# Designing a minibinder for a MaoC-like domain

An exposed β-strand poses a particular chemical problem. Its backbone offers hydrogen bonds, but a partner must also accommodate the oily, polar and charged side chains along it. Our target, a MaoC-like domain-containing protein from Alphaproteobacteria, presents such a strand, flanked by a hydrophobic patch and a basic loop.

Target sequence: MPAPRCLPARDRRAPNAATRQAGVDDAMGLYFEDFTDELRVVTRGRTVGEGDITLFSGLSGDFNPLHVDAEYCATTPFGERIAHGPLTLAMAIGLMSQQNLIDATTMGLLDLHWSFSGPVRIGDTVHAIVTTVERKPARKPDRGVVTLKLAVVNQRGEQVQTGQMKLLMKRRDQDPNRC

Starting binder, 71 residues: DDVLAWALGIPPEEVELFPPMPKDDEDDDELEKLENMDPGTPTEAIVYLGVEKDDDGNEKATVRIRMVVVN

Predicted complex (target, then binder):
Amino acid sequence: MPAPRCLPARDRRAPNAATRQAGVDDAMGLYFEDFTDELRVVTRGRTVGEGDITLFSGLSGDFNPLHVDAEYCATTPFGERIAHGPLTLAMAIGLMSQQNLIDATTMGLLDLHWSFSGPVRIGDTVHAIVTTVERKPARKPDRGVVTLKLAVVNQRGEQVQTGQMKLLMKRRDQDPNRC
Amino acid sequence: DDVLAWALGIPPEEVELFPPMPKDDEDDDELEKLENMDPGTPTEAIVYLGVEKDDDGNEKATVRIRMVVVN
């Protein structure tokens, strides 16, 4: 006779089942089919702080004086410290992810092509504009490739970065985890 | 004024350590391998560097990261 001492409150299956049964479609990102030609998402803003640059310097090992030495920067055309290009790229992807475009529905990043056209300074606020460039079904029926364009724009309306990402995305009708 | 240095932190003397940006940006055969690969297929990332000019003649740094299937 099985013991009646089940502890269902700690069962990790219950949170997944409750989320699925509650129709929490907002927990899933978009599927391949959702990235239509009309898709255009403007993310919230994110202000680049001194702390962000310090943490990224420590994480990356990139302590170039352009990022960490204000006295040095005062003598450059920039006049002040600037963010690492890759830090702002990572923030743009994070801003896109916070719009719940890609969580749990992305199978992988296949290609990334990025351009850095202007500096990002401490105190700048950036946001991303995400649009669909194209969709291409894969031969395997459970997936397709979505090419997205991201434009990274500061509080003055200047485009400081732009890029494209090719993402391998799940197809809705083939996802066994779809609620 | 070295755009790769300020944007990406890559000194001019280290640019040679990266493969040059491909003249042909399209490799449909490699992308097709990637999009149809099975889980667990070994892959590598290739990082390419470039410098482009905009319509005003200003330089901008470019980077491309392409996944490839390892034989």

Every structure and effect described here comes from computational prediction, not measurement.

Initially, the binder's second strand pairs with the target's, matching binder A61, V63, I65 and M67 to target F116, W114, L112 and L110. Its first helix covers the patch around target F78, P86 and F116, while its third helix approaches target R139, K140 and R143. Each round makes replacements in the incumbent, the best design so far.

## 1. R66→Y

Adding R66→Y to the binder should make binding much weaker. Binder R66, on the pairing strand, rests against target D111 and forms a salt bridge with it. With tyrosine, no reliable bound arrangement emerges. A neutral aromatic ring may suit this acidic neighbourhood poorly, but without a dependable structure the cause is uncertain. Arginine stays.

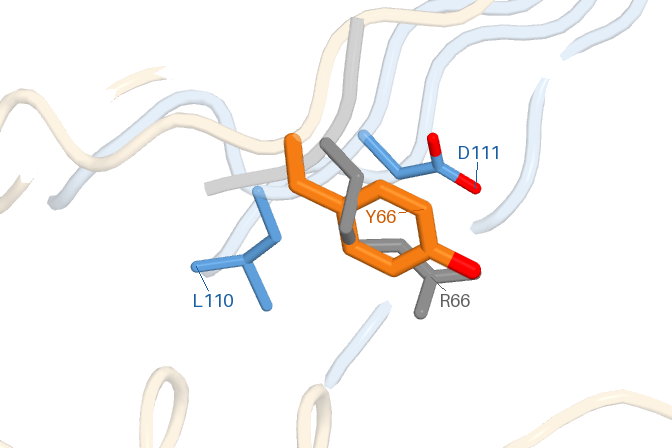
R66→Y beside target L110 and D111, with the old side chain gray, the new one orange and target residues blue. Dashes in these pictures mark polar contacts in a single prediction; only those that persist from model to model count as bonds in the text.

## 2. M21→S and N36→V

Binding after M21→S and N36→V is predicted to be weaker. Binder M21, in a loop, only grazes target H113, and serine makes no lasting contact. Binder N36, in the third helix, hydrogen-bonds to the backbone of target R139 and K140. Valine keeps its own backbone bond to K140 but lacks the side-chain amide. That loss may matter, although the replacements are not tested separately. Neither is kept.

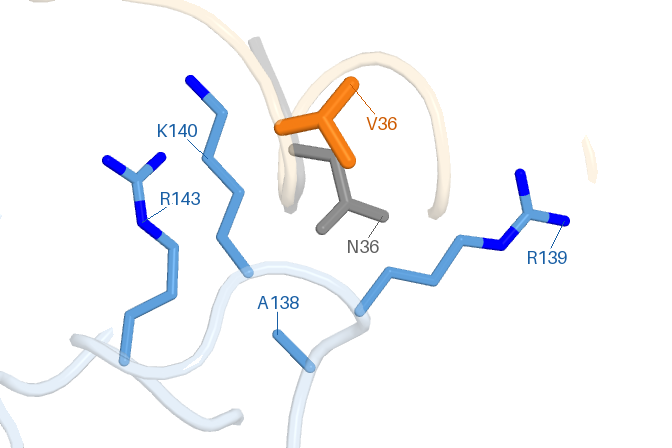
N36→V near target A138, R139, K140 and R143.

## 3. W6→Q, E35→K and M67→A

For binding the target, W6→Q, E35→K and M67→A together are predicted to be strongly detrimental. The binder can no longer be placed with confidence. In the incumbent, W6 lies against target F78 and S117 through P119, E35 pairs with target K136, and M67 packs against target L110. The variant removes hydrophobic bulk and puts a positive charge near a target lysine. Any of these could contribute, and all are dropped.

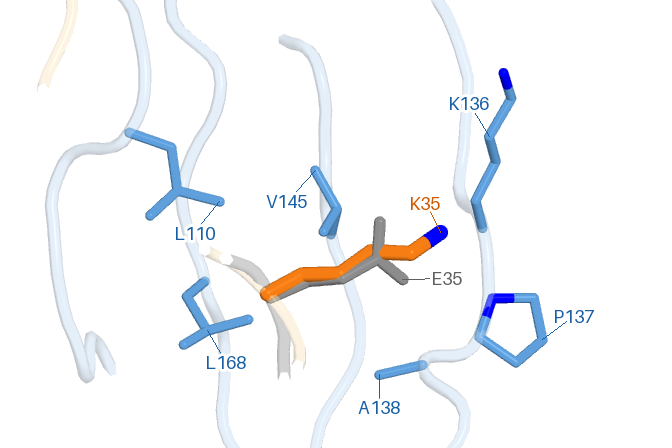
E35→K near target K136, A138 and V145.

## 4. G50→A and K60→V

When G50→A and K60→V are applied, binding is expected to strengthen. Binder position 50, in the first strand, stays clear of the target. On the pairing strand, K60 lies against target S115 and S117, whereas valine keeps only S117. Binder T62 now hydrogen-bonds to S115, and binder W6 reaches target I82.

Valine favors β-structure and alanine is less flexible than glycine, so either might steady the binder's sheet. The pair becomes part of the incumbent.

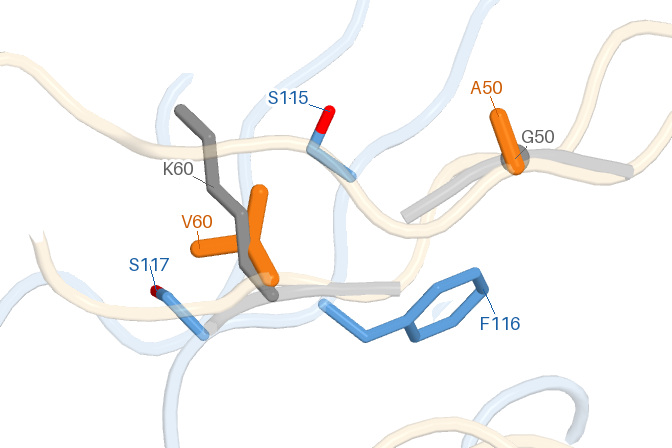
K60→V and G50→A, with target S115, F116 and S117.

## 5. M37→A

Consider M37→A. It leaves predicted binding about the same. This binder loop residue hydrogen-bonds to target R143 through its backbone, which alanine does equally well. The methionine side chain therefore seems dispensable, but with no gain the incumbent stands.

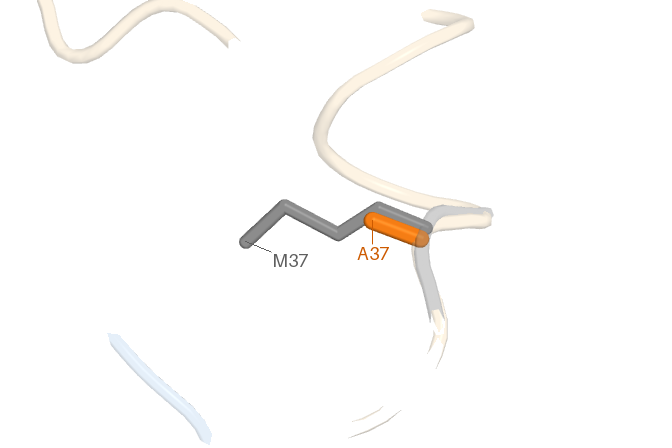
M37→A, with no target residue close enough to draw.

## 6. T62→A

Versus the incumbent, T62→A is predicted to bind far worse. Binder T62 hydrogen-bonds to target S115, and the alanine variant yields no trustworthy complex. Alanine lacks both the hydroxyl and the branching that favors a strand. Either might matter in this sequence, though an uncertain structure cannot establish why. Threonine is retained.

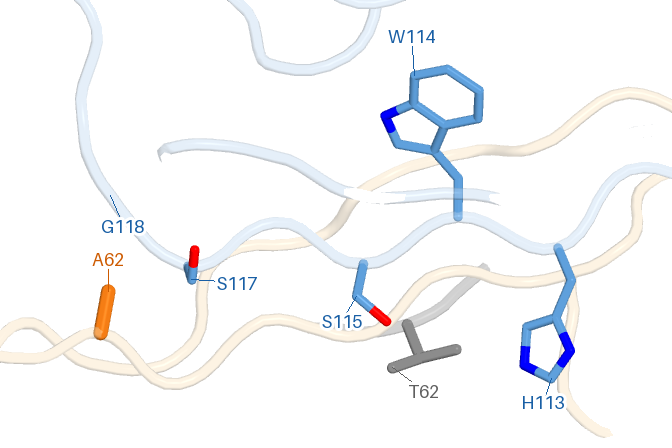
T62→A laid onto the earlier design's pose, near target H113, W114 and S115.

## 7. A7→V, L8→F and E35→D

Adding A7→V, L8→F and E35→D should make binding much weaker. The enlarged first-helix residues keep their partners, target G85, P86 and F116, but binder W6 loses target S117, perhaps a sign of crowding. Shortening binder E35 to aspartate retains contact with target A138 while giving up K136, V145 and the backbone bond to R143. We cannot divide the blame, and the set is discarded.

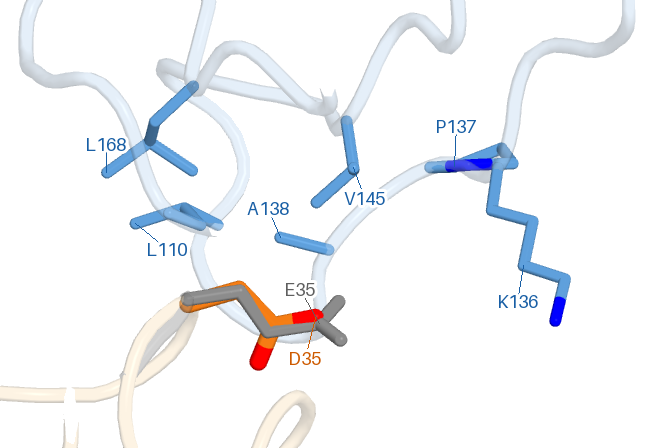
E35→D near target K136, A138 and V145.

## 8. D38→F

Binding after D38→F is computed to be essentially unchanged. Binder D38, in a loop, forms a salt bridge with target K140, while phenylalanine finds no stable partner. Binder N36 also loses its side-chain bonds to the target loop. These contacts apparently add little, perhaps because water competes for them, which cautions against blaming round 2 on the amide alone. D38 remains.

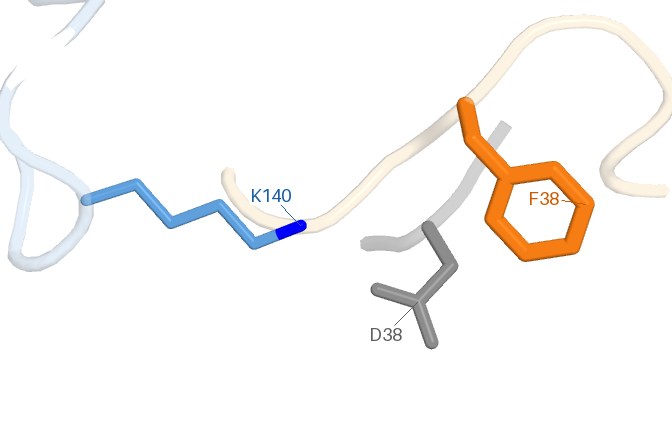
D38→F beside target K140.

## 9. R64→E

As far as predicted binding goes, R64→E is highly detrimental. On the pairing strand, binder R64 forms a salt bridge with target D111 and lies against H113. Glutamate instead puts negative charge beside D111, and a new bridge from binder R66 does not rescue the design. Binder N36 loses contacts too, but the same loss was tolerated in round 8, so charge reversal is the likelier cause. R64 stays.

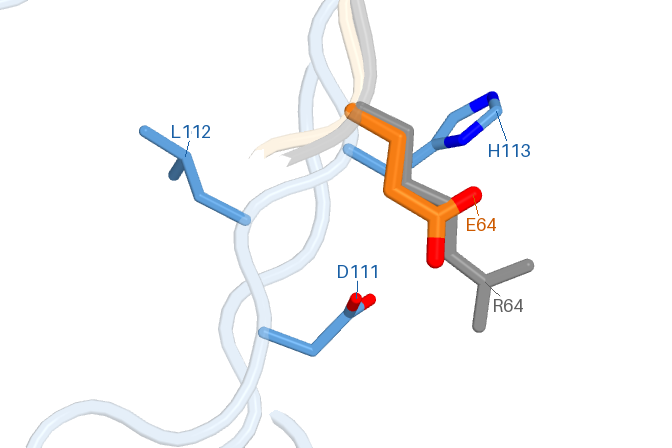
R64→E beside target D111, L112 and H113.

## 10. T62→N

When T62→N is applied, predicted binding should hold roughly steady. Asparagine preserves the hydrogen bond to target S115, and binder V60 now touches that serine as well. Threonine's particular shape thus seems unnecessary here. The incumbent is unchanged.

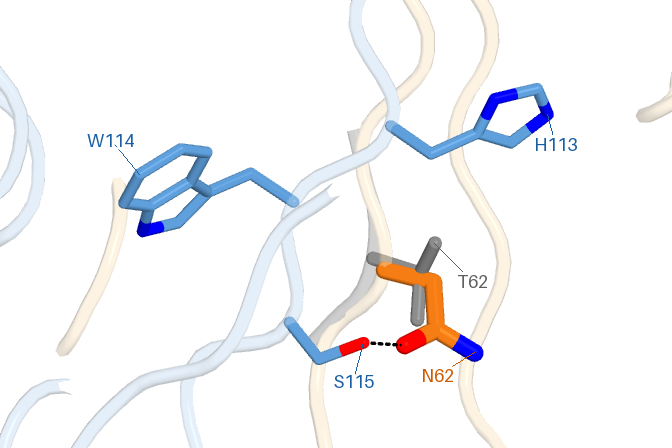
T62→N near target H113, W114 and S115.

## 11. V15→L, E35→A and N58→K

Now take V15→L, E35→A and N58→K. Together they improve predicted binding. Binder position 15, in the second helix, stays off the target. Alanine at 35 keeps the backbone bond to target R143 but gives up the K136 salt bridge and packing against A138 and V145. On the pairing strand, K58 hydrogen-bonds to the backbone of target S117, a contact N58 did not make.

The added bond may help, as may the helix preference of leucine and alanine, but no single replacement can claim the gain. All are carried forward.

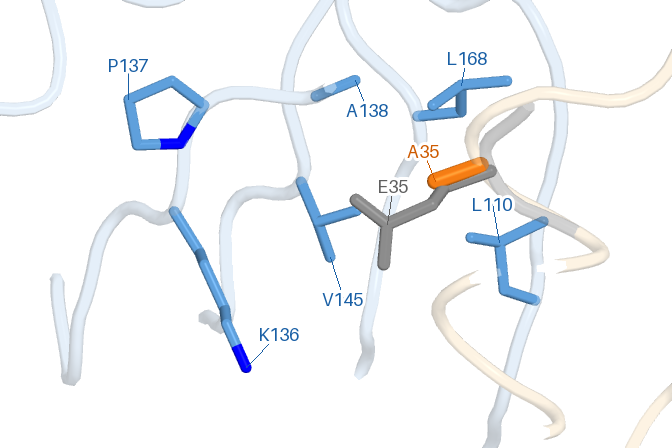
E35→A near target K136, A138 and V145.

## 12. W6→F, A35→M and R64→K

Against the incumbent, the variant with W6→F, A35→M and R64→K is expected to bind worse. The smaller ring at binder position 6 keeps target F78 but loses I82 and S117 through P119. Methionine at 35 packs against target K136, A138 and V145 but loses the backbone bond to R143. Lysine at 64 preserves the bridge to target D111 without packing against H113. Reduced aromatic coverage is one plausible cause among these, and none is adopted.

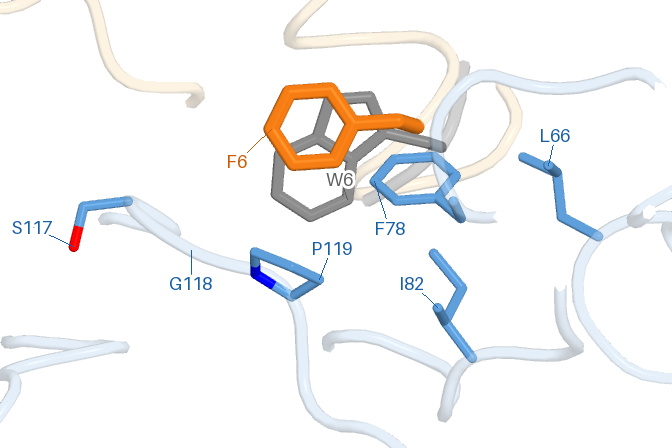
W6→F near target F78, I82, S117, G118 and P119.

## 13. P12→E

Adding P12→E should make little difference to binding. Neither residue engages the target from this position in the binder's second helix, consistent with the neutral result. Proline stays.

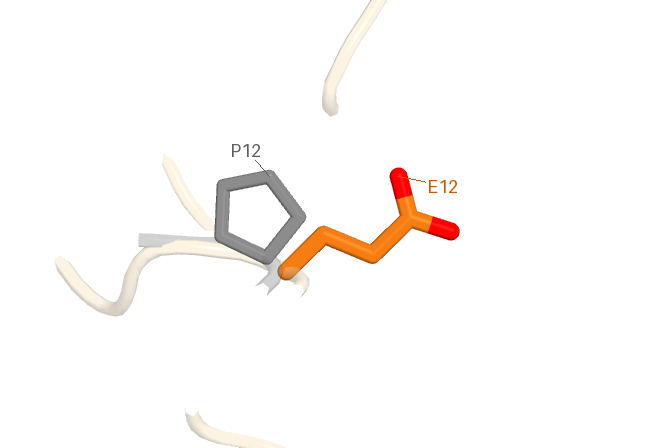
P12→E, with no target residue within drawing range.

## 14. D27→I

Binding after D27→I is predicted to be stronger. Binder D27, in the third helix, has no persistent target contact, and isoleucine only brushes target D111 and K166. So little packing hardly explains the gain. Removing an acid near D111 may relieve repulsion, an inference supported by the close approach of D27 to D111 in the round 12 variant. I27 joins the incumbent.

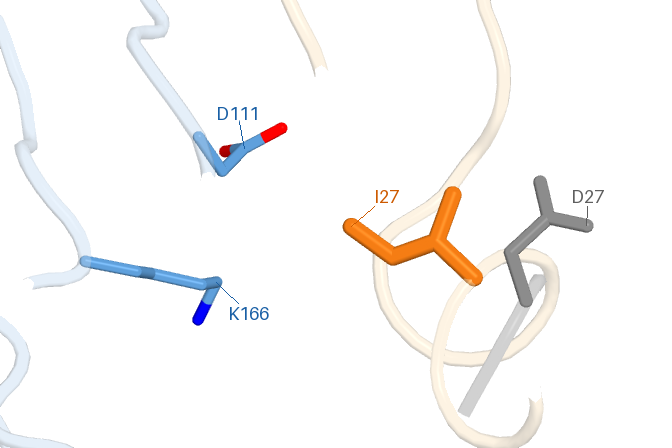
D27→I near target D111 and K166.

## 15. T62→A

For binding the target, T62→A in the present incumbent is predicted to be about neutral. Alanine loses the bond to target S115 and only skims H113 through S115. Meanwhile, binder I27 packs against target D111, binder E52 bonds to target H113, and the backbone of binder M37 bonds to target K140.

The same replacement fared far worse in round 6. The changes adopted since may make the interface less dependent on this side chain, so its importance appears to vary with context. T62 is kept.

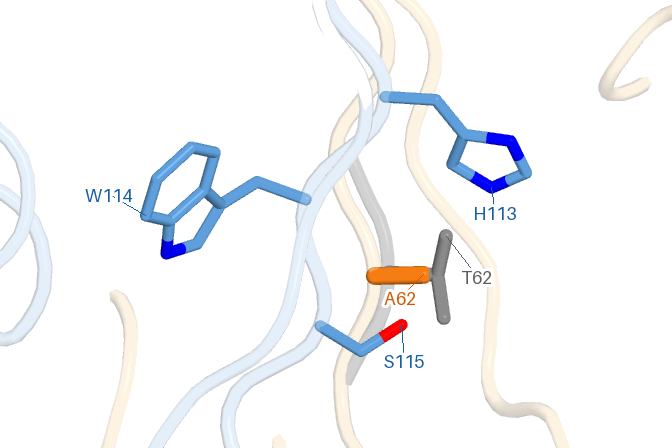
T62→A beside target H113, W114 and S115.

## 16. D28→T, K58→A and A61→G

When D28→T, K58→A and A61→G are applied, binding is expected to weaken sharply. Binder position 28, in the third helix, makes no lasting contact either way. Alanine at 58 loses the bond to target S117. Glycine at 61 keeps its backbone pairing with target F116 but no longer packs against it, and may loosen the strand. These neighbouring losses plausibly combine, though neither is isolated. The set is rejected.

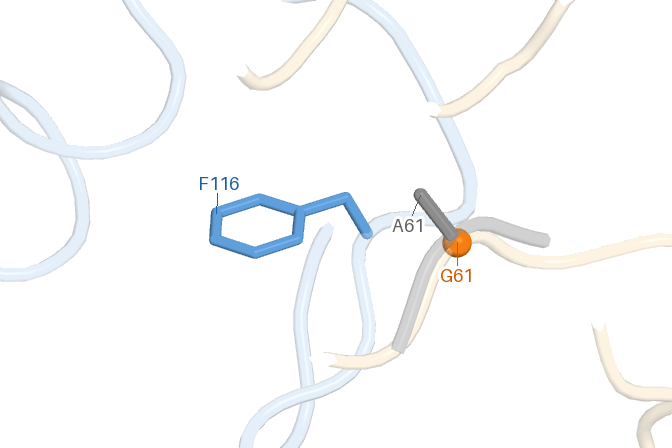
A61→G beside target F116.

## What this target wants

The best design is the incumbent from round 14. It carries V15→L, D27→I, E35→A, G50→A, N58→K and K60→V, and is predicted to bind far better than the start, with a confidently modelled interface.

Final sequence: DDVLAWALGIPPEELELFPPMPKDDEIDDELEKLANMDPGTPTEAIVYLAVEKDDDGKEVATVRIRMVVVN

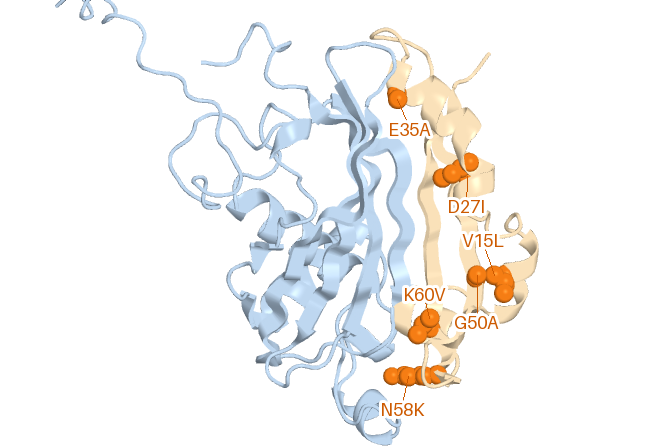
The final complex, with the target pale blue, the binder pale orange and side chains that differ from the start as orange spheres.

The predictions favor a binder strand paired along target L110 through F116, with nonpolar side chains at binder 61, 63, 65 and 67. Near target D111, they favor positive charge at binder 64, arginine over tyrosine at 66, and isoleucine over aspartate at 27. A small polar residue at binder 62 is the safer choice opposite target S115.

On the hydrophobic patch, the favored designs keep broad tryptophan coverage at binder 6, supported by A7 and L8. They also hold backbone bonds to target R143, with alanine sufficient at binder 35, and combine V60 with a K58 that reaches target S117, although evidence for these choices comes mostly from grouped replacements. Salt bridges to target K136 and K140 appear optional.

Above all, the predictions argue against placing acids near target D111. More tentatively, they discourage shrinking W6, enlarging A7 and L8, or putting glycine in the pairing strand.